The DNA base-flipping protein YbaZ from Ventosimonas gracilis poses a problem of mixed chemistry. On the helices and loops of this site, small alanines and larger nonpolar residues lie among glutamines and charged side chains. An antibody must cover the greasy patches while giving the polar groups partners to replace the water they lose.

The target sequence is: MLRDKPLSESQLNERHLRLYAALAQIPPGCVMSYGELAQQAGLGRAARWVGRVLAQLPDDSRLPWHRILRADGRLGLPADSPSARKQCERLRSEGVLVENGRVKGFKQDAP

The starting antibody Fv is: VH: QVQLQQSRAELARPGASVKMSCKASGYTFTHYFMQWVKQRPGQALEWIGYILPEIGFTKNNQKFKDKATLTADKSSSTAYMQLSSLTSDDSAVYYCARREDGGTYWGQGTTLTVSS VL: DIVLTQSPAILSVTPGDSVSLSCRASQSYKKFFHWYQQRSHESPRLLITYGDKRASGIPSRFSGNGSGTDFTLNINSVETEDFGMYFCQQLINGKYTFGGGTKLEIK

Predicted starting complex, target first:
Amino acid sequence: MLRDKPLSESQLNERHLRLYAALAQIPPGCVMSYGELAQQAGLGRAARWVGRVLAQLPDDSRLPWHRILRADGRLGLPADSPSARKQCERLRSEGVLVENGRVKGFKQDAP
Amino acid sequence: QVQLQQSRAELARPGASVKMSCKASGYTFTHYFMQWVKQRPGQALEWIGYILPEIGFTKNNQKFKDKATLTADKSSSTAYMQLSSLTSDDSAVYYCARREDGGTYWGQGTTLTVSS
Amino acid sequence: DIVLTQSPAILSVTPGDSVSLSCRASQSYKKFFHWYQQRSHESPRLLITYGDKRASGIPSRFSGNGSGTDFTLNINSVETEDFGMYFCQQLINGKYTFGGGTKLEIK
């Protein structure tokens, strides 16, 4: 499921939809960085833009925004925010080890 | 339960067009990307493209840009693929598929035979 | 262009044998790499995603591994239901690419 709510006009452009198509492919218990997702989606070096787009998704979006991390394995949302707590909860329910705002053992793939 | 029911086998002449369908049930059709894949007998799978039915957004493999047209009818929860200017190279089984969140759902395939 | 090269093209085995199927990518990341099974007259089904994660409902005799551009699907103690085609697949740069396939057949 792409999302629970209708897409806004700003979410309908081609770059957003390519990002969403790639994001939807990430299975439970798997994580990747914003930069890795951008590359999978064919958006080049767009990690910051990806982070901004995902931060705008509703917390109840069925897109697996919670599976996307900073390059060092940290959650990309503000610490102690409701969204960061939800991200952590969803990751843990999928068997991902999260300690002190970081996914344990996370490494970006080398090209 | 998620089901993708594809239209029956097609027989066509070179130069014609065909339109095949993929009816979705068991989920909210408009919220998921629908993929289309080609497989010639004894050959590998080839990605044709996908559609997001909510808004009709499509992306096609460049190889199929002028061959395949993807559409969707939200009211009937049905995705369509039209193949134009048919040649014998278009004889294949065509699958629709929905891939999301660790699960993959495939239609049963529609066989297209193009013969003179 | 991304190319996925599978080997061998045909692998003939007896039920109970353990086998490995190879896929080499011209460019890849493990996280973009997946394996599919296709039995005769059936639709493909996802076996392994993220290079080494079994999809839901896939028996533990299937496993994936790999690094860089070389990936392997392992089948421990092949069962009669396992005969068929196996394809690797990659999503990178917005493009879905499949390998040419390995046919697993009874010896």
């Amino acid at each position: 499921m792409l999302r629970d709510k209708p897409l806004s006009e700003s979410q309908l452009n081609e770059r957003h939809l390519r990002l969403y198509a790639a994001l939807a492919q990430i299975p439970p218990g798997c994580v990747m960085s914003y930069g890795e997702l951008a590359q999978q989606a064919g958006l080049g070096r767009a990690a910051r833009w990806v982070g901004r787009v995902l931060a705008q998704l509703p917390d109840d979006s069925r897109l697996p925004w919670h599976r996307i991390l900073r390059a060092d394995g940290r959650l990309g949302l503000p610490a102690d925010s409701p969204s960061a707590r939800k991200q952590c909860e969803r990751l843990r329910s999928e068997g991902v080890l999260v300690e002190n705002g970081r996914v344990k053992g996370f490494k970006q793939d080398a090209p | 339960q998620v089901q993708l029911q594809q239209s029956r086998a097609e027989l066509a002449r070179p130069g014609a067009s065909v339109k095949m369908s993929c009816k979705a049930s068991g989920y909210t059709f408009t919220h998921y990307f629908m993929q289309w894949v080609k497989q010639r007998p004894g050959q590998a799978l080839e990605w044709i493209g996908y559609i997001l039915p909510e808004i009709g957004f499509t992306k096609n493999n460049q190889k199929f840009k002028d061959k395949a047209t993807l559409t969707a009818d939200k009211s009937s929860s049905t995705a369509y693929m039209q193949l134009s200017s048919l040649t014998s190279d278009d004889s294949a089984v065509y699958y629709c598929a929905r891939r999301e969140d660790g699960g993959t759902y495939w239609g049963q395939g529609t066989t297209l035979t193009v013969s003179s | 262009d991304i190319v996925l090269t599978q080997s061998p093209a045909i692998l003939s085995v007896t039920p109970g044998d353990s086998v490995s199927l190879s896929c080499r990518a011209s460019q890849s990341y493990k996280k973009f790499f997946h394996w599919y099974q296709q039995r005769s007259h059936e639709s493909p089904r996802l076996l392994i995603t993220y290079g080494d994660k079994r999809a839901s409902g896939i028996p533990s005799r299937f496993s994936g591994n790999g690094s860089g551009t070389d990936f392997t699907l392992n089948i421990n103690s092949v069962e009669t239901e396992d005969f068929g085609m196996y394809f690797c697949q990659q999503l990178i740069n917005g493009k879905y690419t499949f390998g040419g396939g390995t046919k697993l057949e009874i010896k």

All structures and binding outcomes here come from computational prediction, not measurement. Numbering runs sequentially along each chain, without an antibody numbering scheme. Each mutant is made from, and compared with, the incumbent, the best design so far.

What does heavy-chain Y50M do to a position where tyrosine rests on the target's A21? The mutant comes out far behind in the prediction, with no reliable placement on the target. Methionine is nonpolar but narrow and flexible, and probably cannot cover an alanine as a rigid ring does.

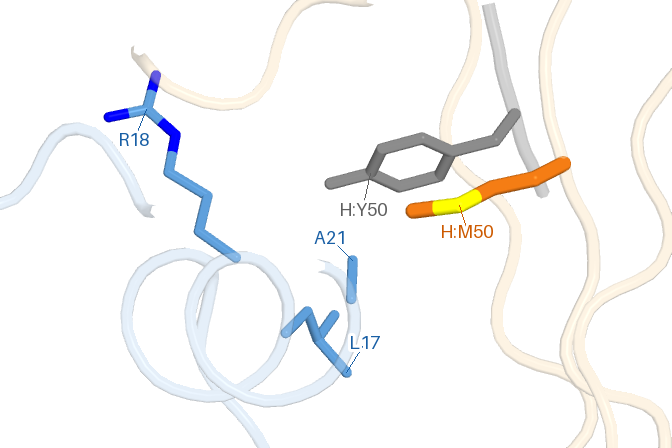
Heavy-chain Y50M near target L17, R18 and A21, with the old side chain gray, the new one orange and the target blue. Each close-up shows one of several predicted models, with close polar atoms joined by dashes; some don't hold up in repeat predictions, and the text doesn't count them.

Heavy-chain F33 also lies against the target's A21, so how does F33L fare? It is a poorer predicted binder. Leucine still reaches A21, so the contacts alone do not explain the decline; the ring may simply fill the space better.

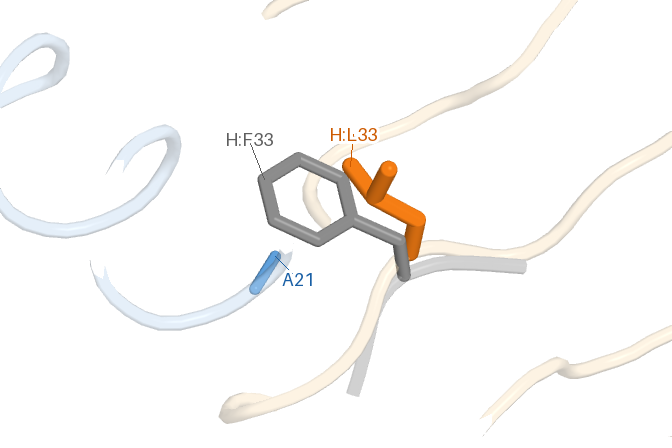
Heavy-chain F33L beside target A21, with the old binder laid onto the new pose.

What about heavy-chain F33Y + light-chain Y50L? The first alters the ring over the target's A21; the second replaces a tyrosine that covers target I26, P27, C30 and M32 and hydrogen-bonds to the V31 backbone. The predicted effect is strongly negative, and the binding geometry becomes uncertain. Burying a new hydroxyl or losing the old one could be responsible.

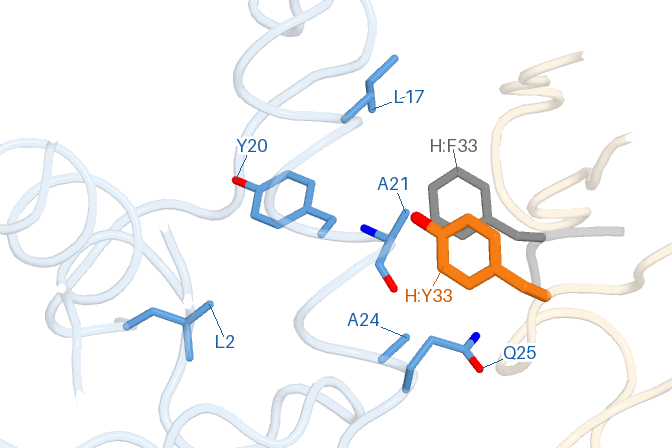
Heavy-chain F33Y among target L17, Y20, A21, A24 and Q25.

How does heavy-chain Y50R + light-chain K30R compare, given that the tyrosine touches target A21 and the lysine's backbone bonds to target D109? The mutant falls far behind in the prediction and finds no convincing pose. Arginine can make the same backbone bond, so suspicion falls on the lost ring, though neither change is isolated.

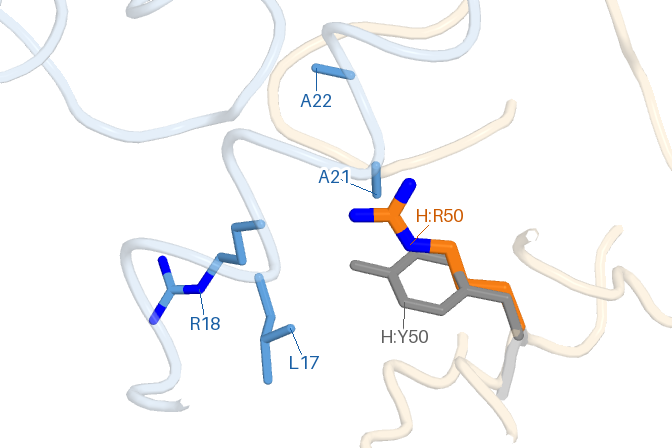
Heavy-chain Y50R near target L17, R18, A21 and A22, overlaid on the incumbent's pose.

What follows from light-chain F32I + Y50W + K53S? F32 meets the target's M32 and Q40, Y50 covers the stretch from target I26 to M32, and K53 leans on target C30. The result is a much poorer predicted binder, without a dependable docking. Reshaping neighboring contacts together may spoil the fit, but the blame cannot be apportioned.

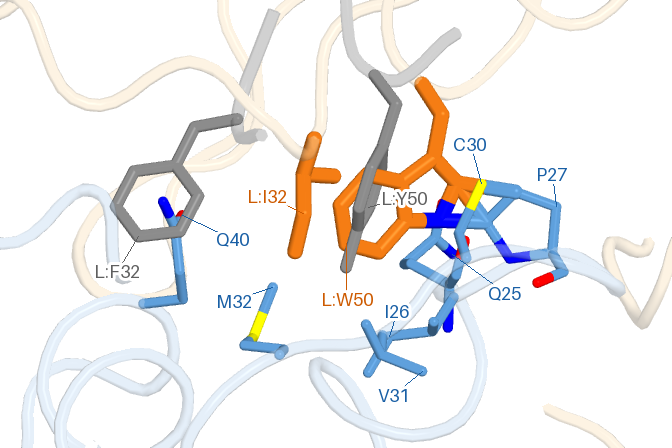
Light-chain Y50W and F32I around target Q25, I26, P27, C30, M32 and Q40.

How does lysine do in place of the ring on target A21, as heavy-chain Y50K? The predicted effect is sharply negative, and no trustworthy complex emerges. Like methionine, lysine lacks a flat face, and its charge probably suits this nonpolar spot poorly.

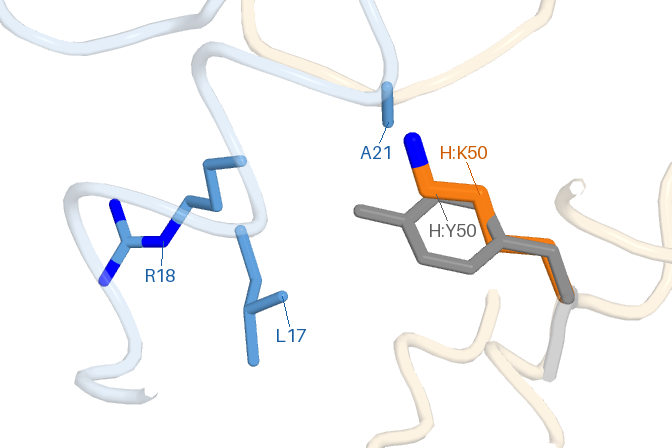
Heavy-chain Y50K near target L17, R18 and A21, overlaid on the incumbent's pose.

Where does heavy-chain E54R + R99S + G102N land? E54 grazes target L2, P6 and L7, R99 lies against and hydrogen-bonds to target Q25, and G102 brushes target P27 and P28. It lands far behind in the prediction, its placement unresolved. Serine is probably too short to reach Q25, although either other change could contribute.

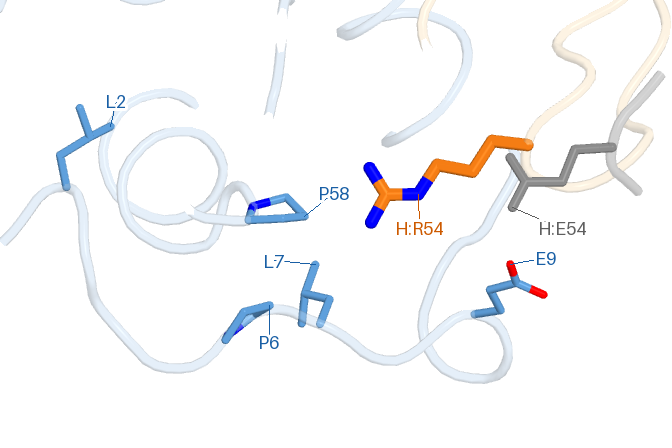
Heavy-chain E54R near target L2, P6, L7 and E9.

Light-chain F32 sits against the target's M32 and Q40; what happens with F32E alone? It is a far poorer predicted binder, with no credible pose. Glutamate gives up the ring's nonpolar surface and would likely have to shed water beside a methionine that cannot compensate its charge.

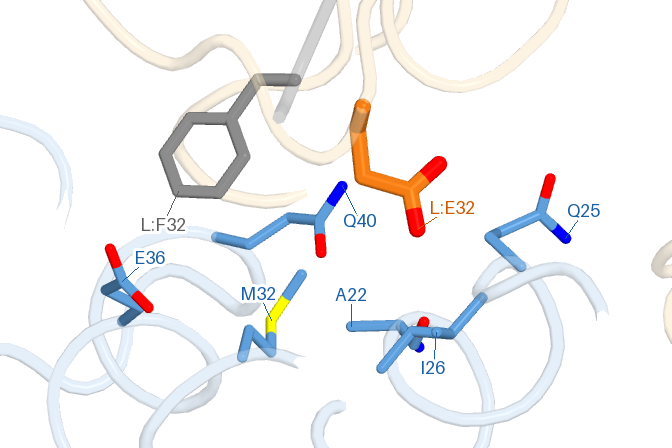
Light-chain F32E among target Q25, I26, M32, E36 and Q40, overlaid on the incumbent's pose.

And light-chain Y29R + F32S? Y29 hydrogen-bonds to target Q39 and also contacts D109 and P111, while F32 touches target M32 and Q40. The predicted effect is heavily negative, leaving the arrangement of the complex in doubt. Both rings disappear, and either loss could leave too little surface in contact.

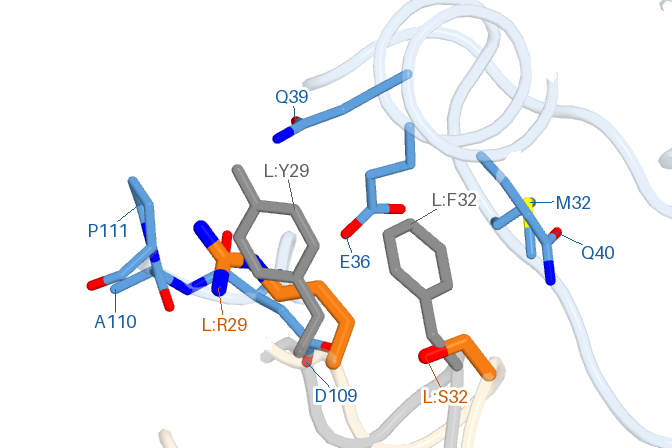
Light-chain Y29R and F32S near target M32, Q39, Q40, D109 and P111, overlaid on the incumbent's pose.

What comes of light-chain F32Y + Y50N, which alters both rings touching the target's M32? This mutant comes out far behind in the prediction and cannot be placed with confidence. Asparagine probably covers little of the target loop, and the added hydroxyl at light-chain 32 may lack room; their effects are not separable.

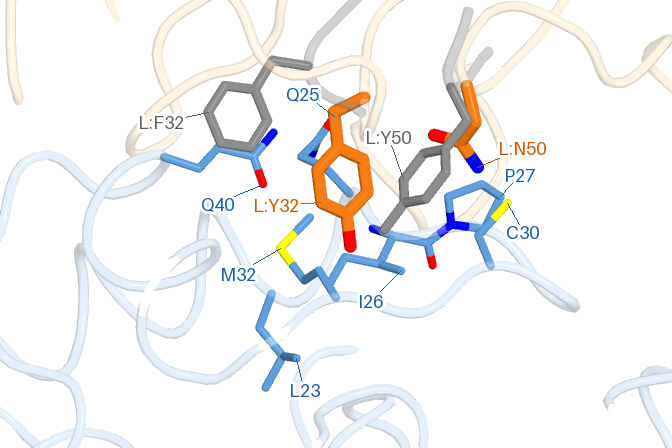
Light-chain F32Y and Y50N near target I26, P27, C30, M32 and Q40, overlaid on the incumbent's pose.

How does heavy-chain F33L + light-chain F32Y + light-chain I92K perform? The phenylalanines contact target A21 and target M32 and Q40, respectively, while I92 only skims Q40. It is a much poorer predicted binder with no settled pose. F33L was already unfavorable alone, and the further decline could stem from either light-chain change.

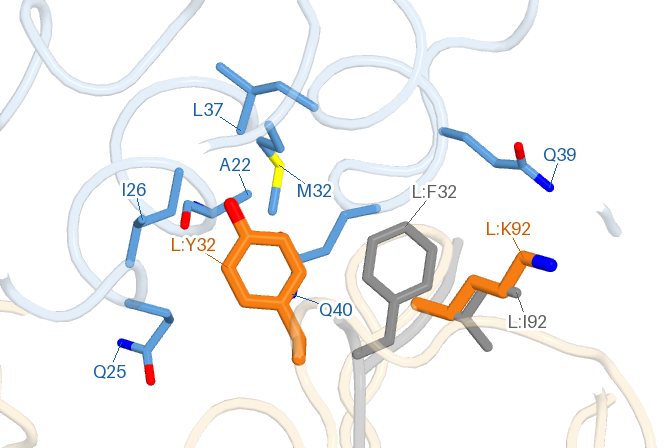
Light-chain F32Y and I92K near target M32, Q39 and Q40, overlaid on the incumbent's pose.

What is the effect of heavy-chain L52Y, where leucine touches the target's L2? The mutant comes out far ahead in the prediction and becomes the incumbent. Tyrosine lies against target L7, L12 and L17, suggesting that the larger ring gathers these leucines into a nonpolar cluster. Heavy-chain T28 and H31 also gain hydrogen bonds to target D4, while light-chain K31 loses its bond to the target's V31 backbone.

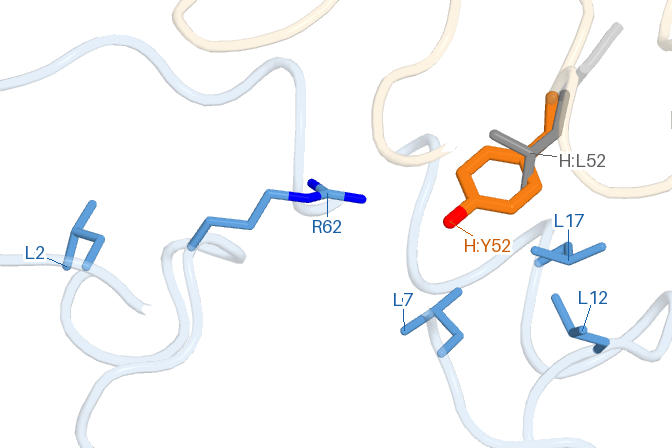
Heavy-chain L52Y among target L2, L7, L12 and L17.

With that tyrosine in place, what does heavy-chain I55L + F57L + E100D do? I55 touches target L12 and L17, F57 covers target E14, L17 and R18, and E100 contacts target A24 and forms a salt bridge with R62. The predicted effect is positive, and all three changes are carried forward. L55 now meets target L12 and Y20, L57 keeps L17, and D100 only grazes A24. The salt bridge and the bonds to target D4 vanish, but heavy-chain F33 and Y50 gain target L17, and heavy-chain Y52 gains Y20. Closer seating of the rings may explain the gain, which belongs to the set.

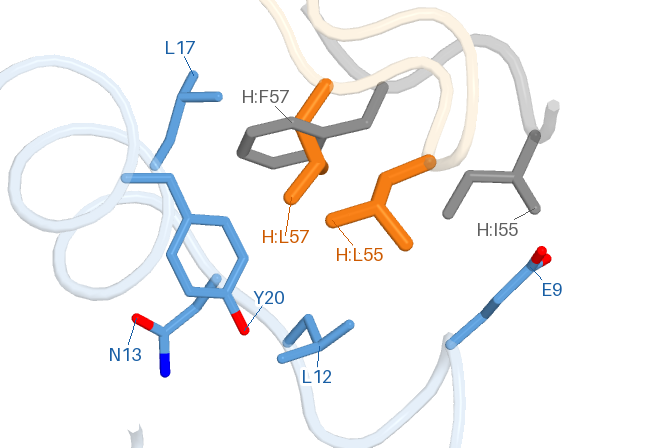
Heavy-chain F57L and I55L near target L12, N13, L17 and Y20, with the old binder laid onto the new pose.

Heavy-chain Y50 now spans target L17 and A21, so what does Y50N bring? A far poorer predicted binder results. Asparagine scarcely reaches either residue, and although heavy-chain K59 picks up L17, heavy-chain L55 loses target L12. As with the other replacements here, the missing aromatic face is the likely cause.

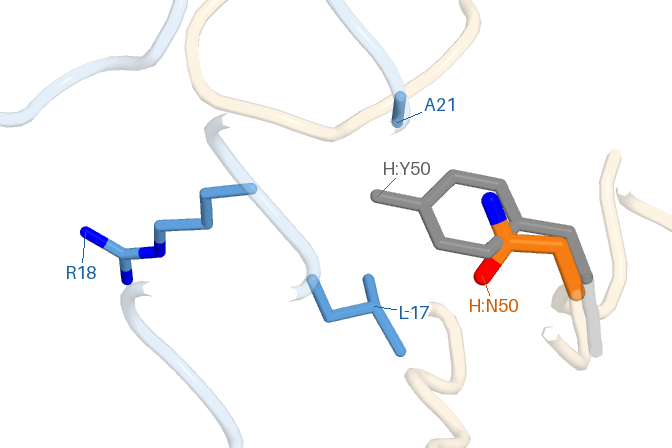
Heavy-chain Y50N beside target L17, R18 and A21.

What if light-chain Y50G removes the side chain that covers target I26, P27, C30 and M32 and bonds to the V31 backbone? The mutant comes out behind in the prediction. Glycine makes no lasting contact, and light-chain K53 loses target C30. Light-chain Y29 and K31 pick up target M32 and C30, respectively, which may cushion the loss of the tyrosine.

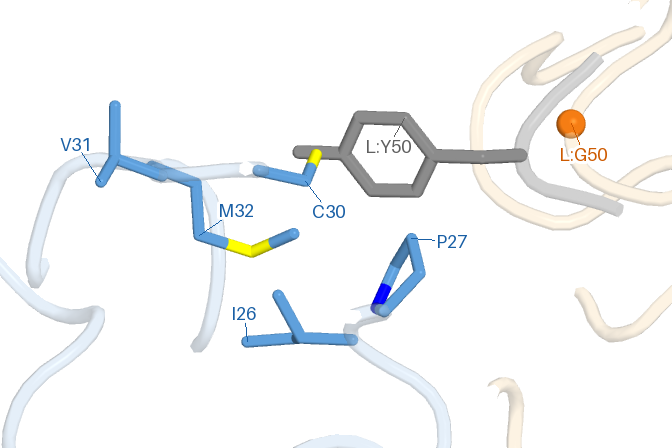
Light-chain Y50G beside target I26, P27, C30, V31 and M32.

How does heavy-chain D101G + light-chain I92K turn out? D101 touches target P28 and forms a salt bridge with R67, while I92 lightly contacts target Q40. This is a better predicted binder and the new incumbent. G101 makes a backbone-to-backbone hydrogen bond with target A24, and K92 hydrogen-bonds to Q40. Glycine may let the loop approach more closely, while lysine offers a donor that isoleucine lacks. Neither is tested alone, though the earlier setback involving I92K now seems attributable to its companions.

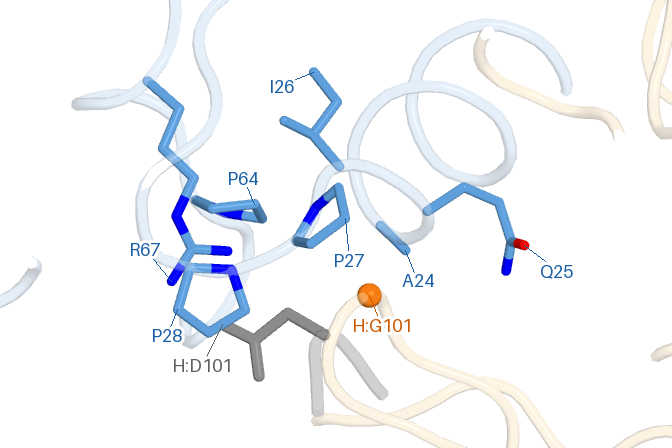
Heavy-chain D101G near target A24, Q25, P27, P28 and R67.

The best design overall carries heavy-chain L52Y + I55L + F57L + E100D + D101G and light-chain I92K. It is a far better predicted binder than the start, with a confidently modelled interface.

Its sequence is: VH: QVQLQQSRAELARPGASVKMSCKASGYTFTHYFMQWVKQRPGQALEWIGYIYPELGLTKNNQKFKDKATLTADKSSSTAYMQLSSLTSDDSAVYYCARRDGGGTYWGQGTTLTVSS VL: DIVLTQSPAILSVTPGDSVSLSCRASQSYKKFFHWYQQRSHESPRLLITYGDKRASGIPSRFSGNGSGTDFTLNINSVETEDFGMYFCQQLKNGKYTFGGGTKLEIK

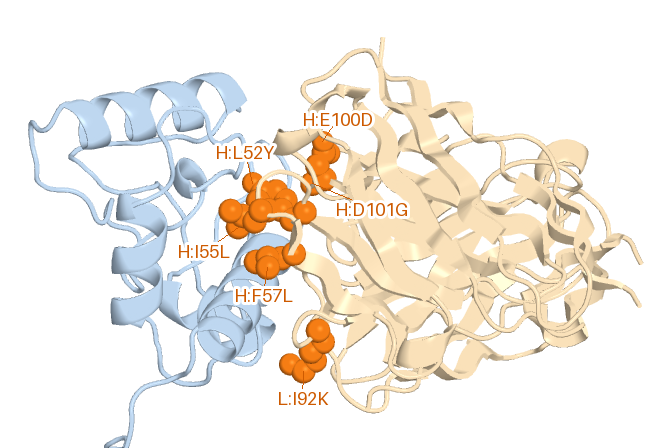
The final complex, with the target pale blue, the binder pale orange and side chains that differ from the start as orange spheres.

The predictions favor aromatic cover for the target's L17, Y20 and A21, supplied by heavy-chain F33, Y50 and Y52, with leucines at heavy-chain 55 and 57 alongside. On the light chain they favor F32 against target I26, M32 and Q40, and Y50 over target P27 and C30, bonding to the V31 backbone. Single changes support all these rings.

The evidence for polar partners is less direct. In the final model, target Q25 hydrogen-bonds with heavy-chain R99 and light-chain H34 and Y96, and target Q40 with light-chain K92 and N93. Heavy-chain K59 pairs with target E14, light-chain K31 with target E36, and heavy-chain G101 with the target's A24 backbone.

The predictions argue against trading the central rings for smaller, flexible or charged side chains, especially at heavy-chain 50 and light-chain 32. The salt bridges to target R62 and R67 appear expendable when close packing and hydrogen bonds take their place.